Client: The target is a DUF2635 domain-containing protein from Rhodospirillaceae, possibly just one domain of it: MFVIPAPAGADLPGTHLRVLDPDTGRALPETGAEVPATPYWLRRLAEGDVIVPAPARPRKSAQE

The starting antibody Fv is: VH: EVQLVESGGGLVQPGGSLRLSCAASGFLVYNRKIHWVRQAPGKGLEWVASIHLLLKIISYADSVKGRFTISADTSKNTAYLQMNSLRAEDTAVYYCARNRPRPEGEPLDIPNSALKYWGQGTLVTVSS VL: DIQMTQSPSSLSASVGDRVTITCRASQSISSVVAWYQQKPGKAPKLLIYSDSNLQSGVPSRFSGSRSGTDFTLTISSLQPEDFATYYCQQEHNNLVTFGQGTKVEIK

Computed backbone of the complex, before any changes:
């Protein structure tokens, strides 16, 4: 599944949370990466540390 | 800016039904757990339900299981609480809420359960 | 599953007083506790996250701590704007529990 690190809060606009990828030992790229559906990554989704990008079907610009 | 706006509250008779809406902006409801929390007049906060739409994880408080259904609609970026078989004890202000962004440096194994973002609430009154 | 027993249910205090509010979990938990302030007619405001960390914009007179199953919110020197109701909160296995609240009133 393709995920990106979640945006930082309003205090740091345009930045992303630093999320370690345990397979590479490096932070997930801000542009995202394909990751396996392991318990680690499912928990990152559940906690809101990573997100799935919006589907490519915009009617009006609603972005996250 | 993250915002949550509840609507759909009102006066309803016991045994009736009502659907609440939680319209979100500044994030996609698809990617975040949304909570419903209620507060009866003069009483404390009571968690009601949560949904994580992407992961298909839905949880309910025992007090509402079988009567309430939480859902979400990605196209409207809105979560819903369908309330059926309403009782006088369901009278409350209903809030929707979402967790805070994880702060830099916090270990990822620490749960991020603190609710930073709240709507203004919508009042549900169940009375004859 | 987990009950959070908050004490006291209310207290009266003067400006400048040190105030301590306690939540006790019904069993040992690996999760963390958050603290909220709520004023009449308003949504709760997050004060403390992960037991002891101050939310951005919250005055440093607020602090949180944990000892076993006991979680404490302390206001070191009560100010007029601190008269409110306070709640603790935890999440375990996708179930959320709040304490019943502590009302802090002017003496």
């Amino acid at each position: 599944m393709f995920v990106i690190p979640a945006p930082a809060g309003a205090d740091l606009p345009g930045t992303h949370l630093r999320v370690l990828d345990p397979d590479t030992g490096r932070a997930l790229p801000e542009t995202g990466a394909e990751v396996p559906a392991t318990p680690y990554w499912l928990r990152r989704l559940a906690e809101g540390d990573v997100i799935v990008p919006a589907p490519a079907r915009p009617r009006k610009s609603a972005q996250e | 800016e993250v915002q949550l706006v509840e609507s759909g509250g009102g006066l309803v008779q016991p045994g009736g039904s009502l659907r609440l809406s939680c319209a979100a902006s500044g994030f996609l409801v698809y990617n975040r757990k949304i909570h419903w929390v209620r507060q009866a007049p003069g009483k404390g906060l009571e968690w009601v339900a949560s949904i994580h739409l992407l992961l298909k994880i839905i949880s309910y408080a025992d007090s509402v299981k079988g009567r309430f259904t939480i859902s979400a609609d990605t196209s409207k970026n809105t979560a819903y609480l369908q309330m059926n078989s309403l009782r006088a004890e369901d009278t409350a202000v209903y809030y929707c809420a979402r967790n805070r962004p994880r702060p830099e440096g916090e270990p990822l194994d620490i749960p991020n359960s603190a609710l930073k973002y709240w709507g203004q609430g919508t009042l549900v009154t169940v009375s004859s | 599953d987990i009950q959070m027993t908050q004490s006291p249910s209310s207290l009266s205090a003067s400006v400048g007083d040190r105030v301590t509010i306690t939540c006790r979990a019904s069993q040992s938990i690996s999760s963390v506790v958050a603290w909220y302030q709520q004023k009449p007619g308003k949504a709760p405001k997050l004060l403390i996250y992960s037991d002891s960390n101050l939310q951005s914009g919250v005055p440093s007179r607020f602090s949180g701590s944990r000892s076993g199953t006991d979680f404490t919110l302390t206001i070191s020197s009560l100010q007029p704007e601190d008269f409110a109701t306070y709640y603790c909160q935890q999440e375990h296995n996708n179930l959320v529990t709040f304490g019943q609240g502590t009302k802090v009133e002017i003496k």

Where do they meet?

Consultant: At the target's helical stretch from L42 to E47 and nearby loops, including G9, L17 to V19 and G48 to A54. The heavy chain (HC) CDRs supply the main contacts, with little from the light chain (LC). Numbering is sequential along each chain. Every structure and binding outcome here is computed, not measured.

Client: What does HC R32->Y do?

Consultant: It is predicted to bind better and becomes the working design. In CDR-H1, the arginine hydrogen-bonds to the backbone of target G48 and forms a salt bridge with target E64. Tyrosine gives those up, and HC F27 and L28 also let go of E64, but its ring lies against target G48 and I51. A broad aromatic face probably suits this nonpolar patch.

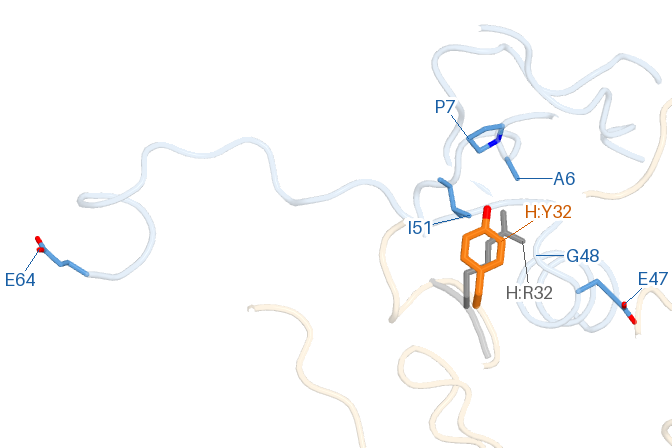
HC R32->Y near target G48, I51 and E64, with the old side chain gray, the new one orange and target residues blue. In every panel, a dashed line is a polar contact in that particular model; the text follows the consensus of the predictions, so the two can differ.

Client: And HC L55->I/N99->V/R102->Y?

Consultant: That mutant ranks far lower, with no reliable placement on the target. In the working design, HC L55 in CDR-H2 rests against target L45 and A46. In CDR-H3, N99 hydrogen-bonds to the backbone of target E47, and R102 forms salt bridges with target E47 and D49. Valine and tyrosine cannot reproduce those side-chain interactions, though no single mutation can be blamed.

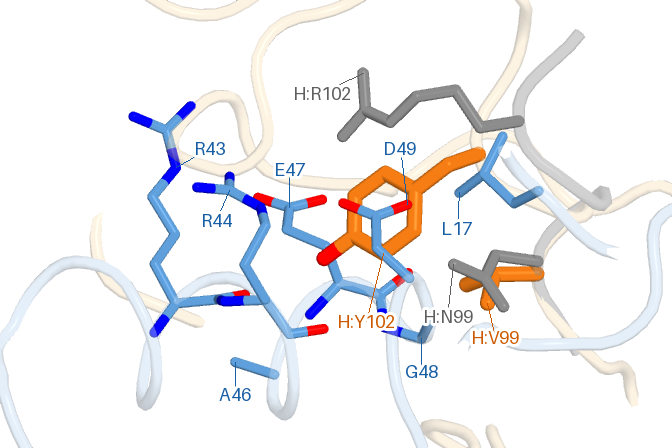
HC R102->Y/N99->V near target L17, E47 and D49, overlaid on the working design's pose.

Client: How about HC R102->L/E104->F with LC S56->A?

Consultant: It is predicted to bind much worse, and its position is uncertain. HC E104 in CDR-H3 has no lasting contact to lose, and LC S56 in CDR-L2 only grazes target D11. Suspicion falls on HC 102, where leucine offers no charge to target E47 and D49.

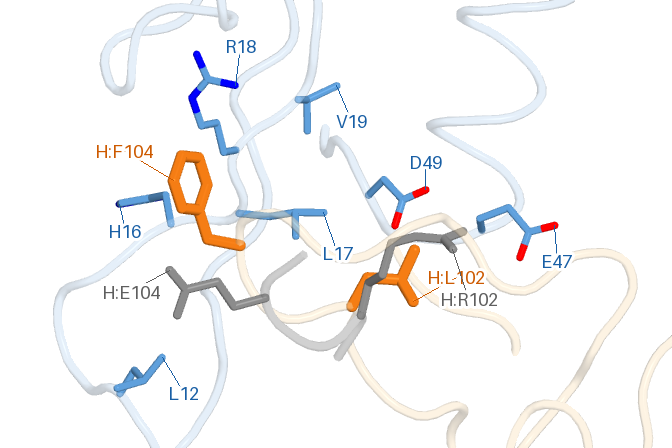
HC R102->L/E104->F near target L17, R18, E47 and D49, overlaid on the working design's pose.

Client: What happens with HC Y32->D/K116->A/Y117->S?

Consultant: The set is computed to be highly unfavorable, giving no trustworthy complex. HC K116 and Y117, at the end of CDR-H3, contribute only the tyrosine's faint touch on target A10. The likelier cost is replacing the ring beside target G48 and I51 with a short, charged aspartate.

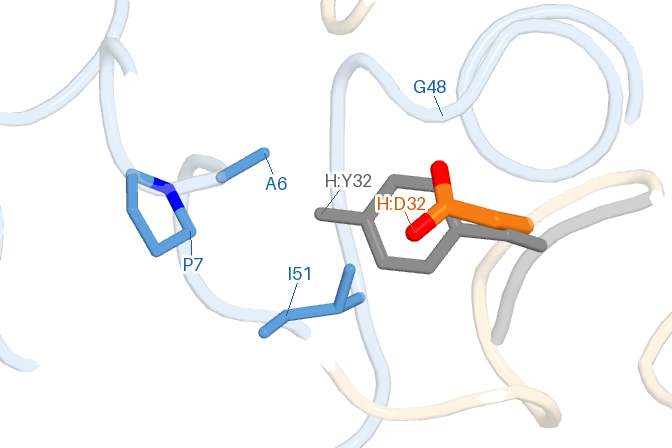
HC Y32->D near target G48 and I51, overlaid on the working design's pose.

Client: And HC Y32->N/P101->L/R102->V?

Consultant: This ranks far lower, without a dependable pose. It removes the HC Y32 ring, the charge of HC R102, and the CDR-H3 proline that sits against target G9 and may stiffen the loop. Any of these could matter.

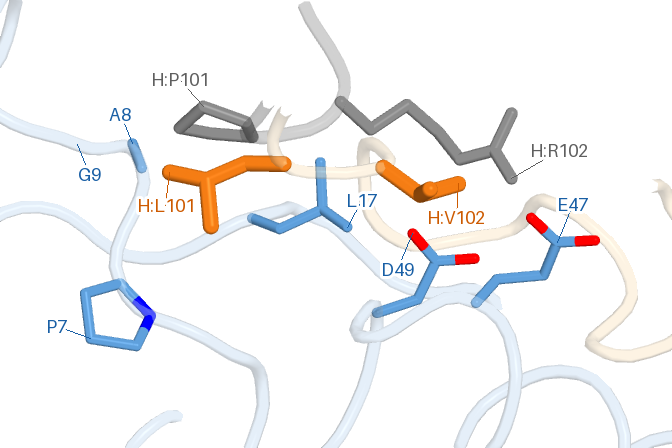
HC R102->V/P101->L near target G9, E47 and D49, overlaid on the working design's pose.

Client: What about HC L28->Q/Y30->I/N31->V?

Consultant: Predicted binding is much worse, and the Fv finds no clear placement. Within CDR-H1, L28 and Y30 only skim the target's V52 to A54 stretch. HC N31, however, leans on target I51 and hydrogen-bonds to the backbone of V52. Valine's side chain cannot make that bond, a plausible cause.

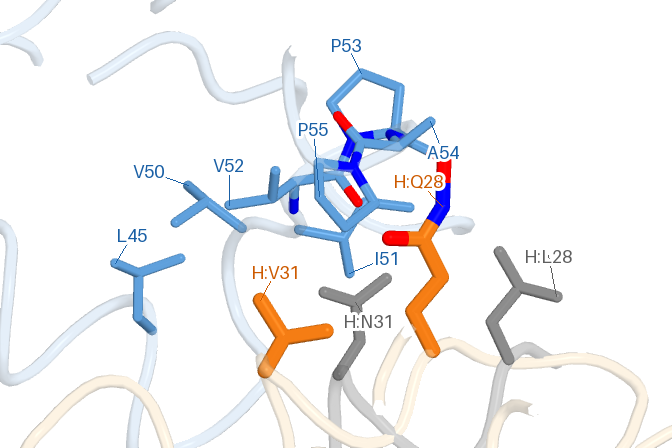
HC N31->V/L28->Q near target I51, V52 and A54.

Client: What does HC L28->E do alone?

Consultant: The ranking is essentially unchanged, so the working design keeps leucine. Either side chain just brushes target A54, suggesting a peripheral position that tolerates a charge.

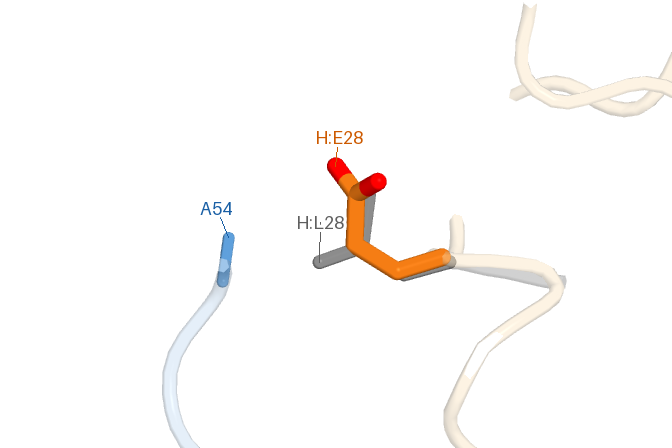
HC L28->E beside target A54.

Client: And HC H52->Y/L55->M/Y117->Q?

Consultant: It is computed to be very unfavorable, with no convincing pose. HC H52 in CDR-H2 hydrogen-bonds to the backbone of target L45 and, like HC L55, contacts A46. A longer tyrosine and a flexible methionine may spoil that fit to the helix, though neither is separated from the change at HC 117.

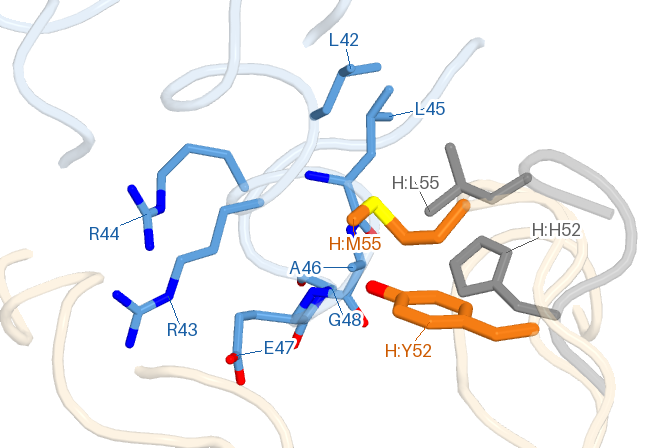
HC L55->M/H52->Y near target L45 and A46, overlaid on the working design's pose.

Client: How does HC P103->S fare?

Consultant: It ranks about level and is not kept. This CDR-H3 proline has no persistent contact, while serine lightly touches target G9 and L17. HC R102 gains a backbone hydrogen bond with target G9, and HC L28 settles against target A54, but these bring no clear predicted benefit.

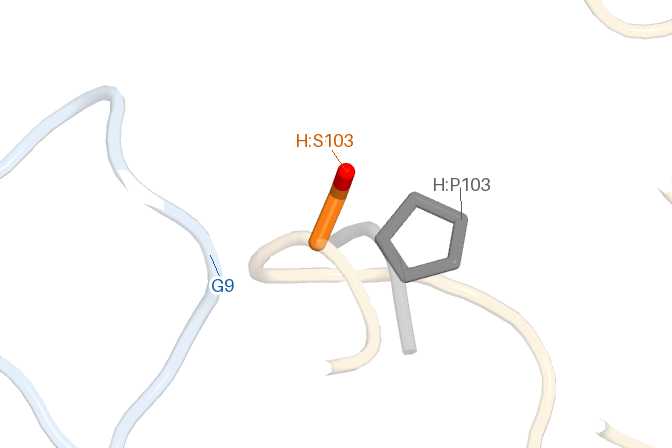
HC P103->S beside target G9.

Client: What about HC N31->A/R102->W/Y117->F?

Consultant: The mutant is predicted to bind far worse and cannot be placed reliably. Alanine lacks the amide that bonds to target V52, and tryptophan lacks the charge that pairs with target E47 and D49. Both losses seem more serious than removing a hydroxyl at the marginal HC 117.

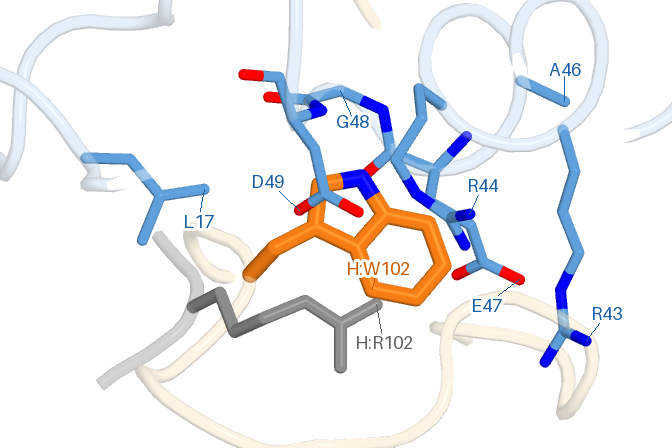
HC R102->W near target L17, E47 and D49, overlaid on the working design's pose.

Client: And HC N31->R?

Consultant: This single mutation ranks far lower and leaves the pose unresolved. Arginine can donate hydrogen bonds, but it is long and charged. The inference is that the spot beside target I51 favors a compact amide positioned to meet the V52 backbone.

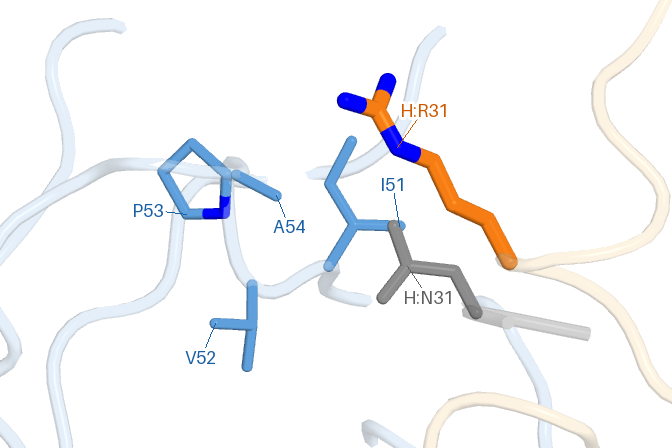
HC N31->R near target I51 and V52.

Client: What does HC Y30->L/K33->R/I57->L do?

Consultant: It is predicted to bind better, and all three mutations enter the working design. Where the tyrosine skims target V52 to A54, leucine nestles against V52, and HC L28 gains firmer contact with target A54. HC 33 in CDR-H1 and HC 57 in CDR-H2 hold no regular target contact before or after. Closer hydrophobic packing may explain the gain, but indirect effects from those two remain possible.

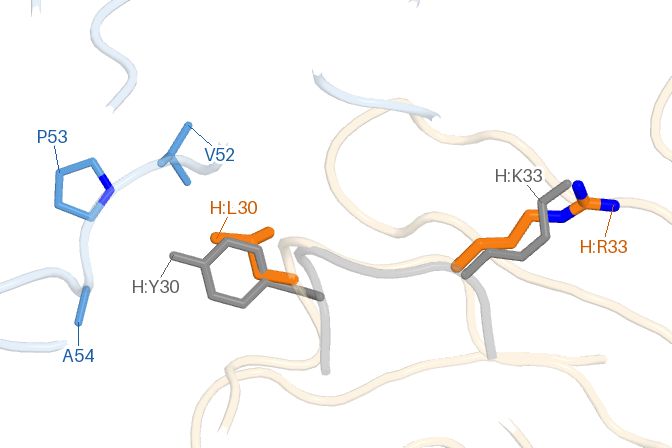
HC Y30->L/K33->R near target V52, P53 and A54.

Client: How about HC L28->E/E104->R with LC E91->D?

Consultant: Predicted binding stays about the same, so none is carried forward. The previously unengaged HC 104 now reaches target T15 and R18 and hydrogen-bonds to the H16 backbone, but brings its positive charge close to R18. HC 28 loses target A54, and HC D109 loses its backbone bond to target R43. LC 91 in CDR-L3 stays off the interface. Gains and losses may cancel.

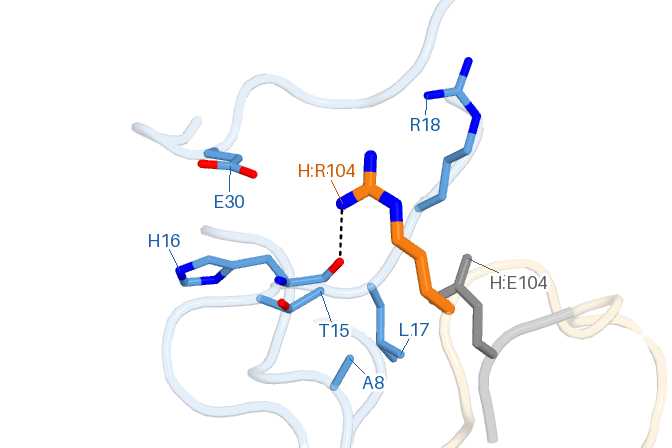
HC E104->R near target T15, H16 and R18.

Client: And HC L28->E/N99->I/K116->A?

Consultant: That ranks lower. The glutamate still contacts target A54, and HC 116 engages nothing either way. Isoleucine at HC 99 only grazes target E47 and G48, so the lost hydrogen bond to the E47 backbone is the likeliest explanation.

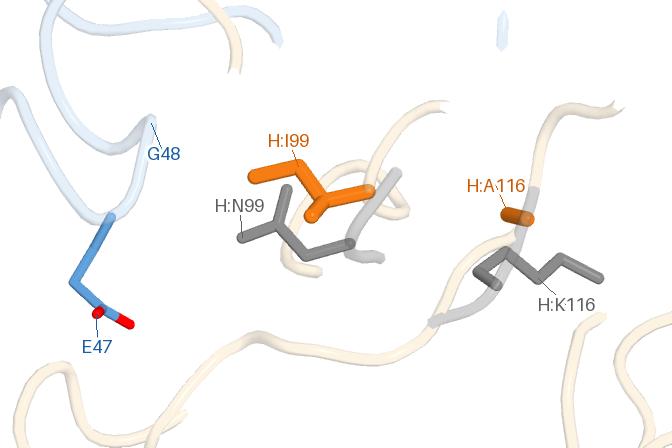
HC N99->I/K116->A with target E47 and G48.

Client: What happens with HC Y32->S?

Consultant: It is computed to be strongly unfavorable, with no credible pose. Serine keeps a hydroxyl but is presumably too short to cover target G48 and I51. As the only mutation, it shows how much the prediction depends on this position.

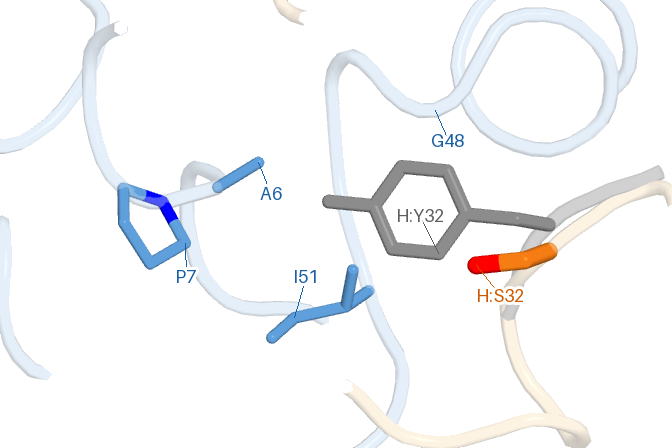
HC Y32->S near target G48 and I51, overlaid on the working design's pose.

Client: And HC Y32->V?

Consultant: Valine is predicted to bind much worse. It loses the contacts with target G48 and I51, and the Fv repositions. HC R102 gains a backbone bond with target G9, HC L108 meets target D49, and HC N112 presses against target E47, without making up the difference. Hydrophobicity apparently needs sufficient reach here.

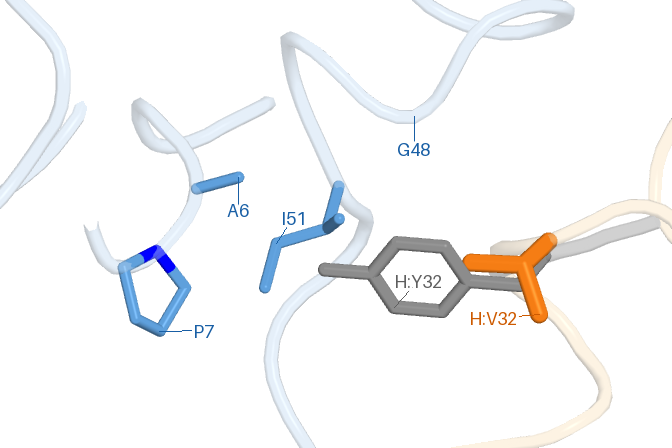
HC Y32->V near target G48 and I51.

Client: What about HC E104->R/G105->D with LC S56->W?

Consultant: This ranks higher and becomes the working design. Neither CDR-H3 position has a stable contact beforehand. Now HC D105 forms a salt bridge with target R18, and HC R104 bonds to R18 backbone to backbone, despite their like charges. HC R102 adds a backbone bond with target G9, and HC L108 reaches target L17. LC 56 loses its faint touch on target D11. Since E104->R also appears in a mutant that ranks level, the aspartate is a plausible source of the gain, though it is not isolated.

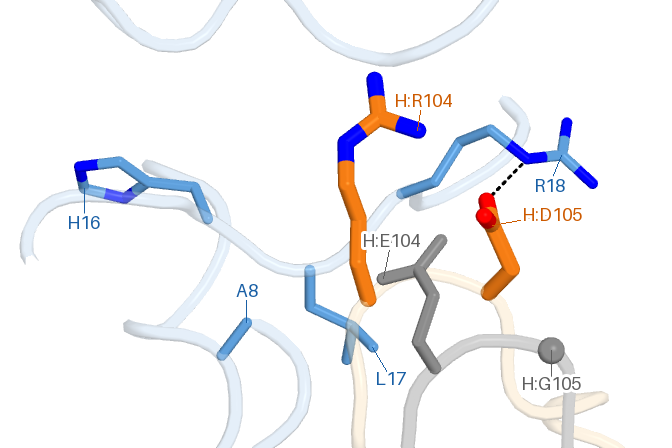
HC E104->R/G105->D near target H16, L17 and R18.

Client: And HC L28->Y/Y32->T/D105->S?

Consultant: The combination is computed to be very unfavorable. Tyrosine at HC 28 keeps contact with target A54, but threonine at HC 32 loses target G48 and I51. Serine at HC 105 trades the salt bridge with target R18 for hydrogen bonds to D11. HC P103 and R104 also turn toward target D11 and L12, while CDR-H3 loses the backbone bond to R18 and some packing against L17 and D49. Losing the ring and the aspartate could both contribute.

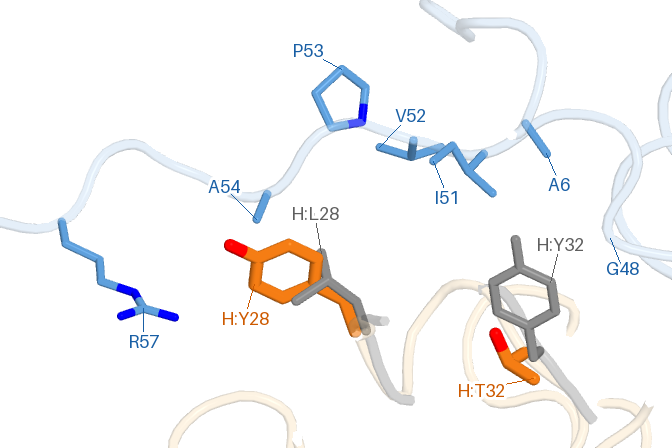
HC L28->Y/Y32->T near target G48, I51 and A54.

Client: Which design comes out best overall?

Consultant: The one carrying HC Y30->L/R32->Y/K33->R/I57->L/E104->R/G105->D with LC S56->W. It is predicted to bind far better than the start, with a confidently modelled interface.

Its sequence is: VH: EVQLVESGGGLVQPGGSLRLSCAASGFLVLNYRIHWVRQAPGKGLEWVASIHLLLKLISYADSVKGRFTISADTSKNTAYLQMNSLRAEDTAVYYCARNRPRPRDEPLDIPNSALKYWGQGTLVTVSS VL: DIQMTQSPSSLSASVGDRVTITCRASQSISSVVAWYQQKPGKAPKLLIYSDSNLQWGVPSRFSGSRSGTDFTLTISSLQPEDFATYYCQQEHNNLVTFGQGTKVEIK

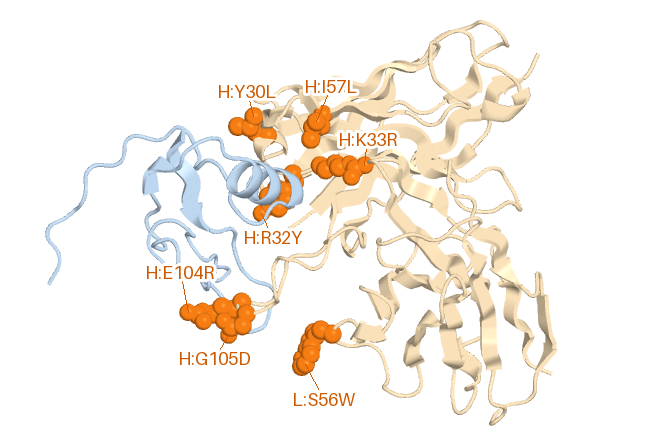
The whole final complex, with the target pale blue, the binder pale orange and side chains that differ from the start as orange spheres.

Client: So what does this target want from a binder?

Consultant: The predictions favor a large aromatic side chain at HC 32, over target G48 and I51, and asparagine at HC 31, bonding to the V52 backbone. Single mutations support both. Evidence from combined mutations favors arginine at HC 102 for target E47 and D49, asparagine at HC 99 for the E47 backbone, and histidine and leucine at HC 52 and 55 against the helix. An aspartate at HC 105 facing target R18, alongside HC R104, also looks useful.

HC L54 against target V52, P101 against G9, L108 against L17, V19 and R44, and N112 bonding to E47 complete the modelled core. HC 28 and 103 appear more forgiving. The changes to avoid, on these predictions, are small side chains at HC 32, arginine at HC 31, and swaps that strip the hydrogen-bonding amides from HC 31 and 99 or the positive charge from HC 102.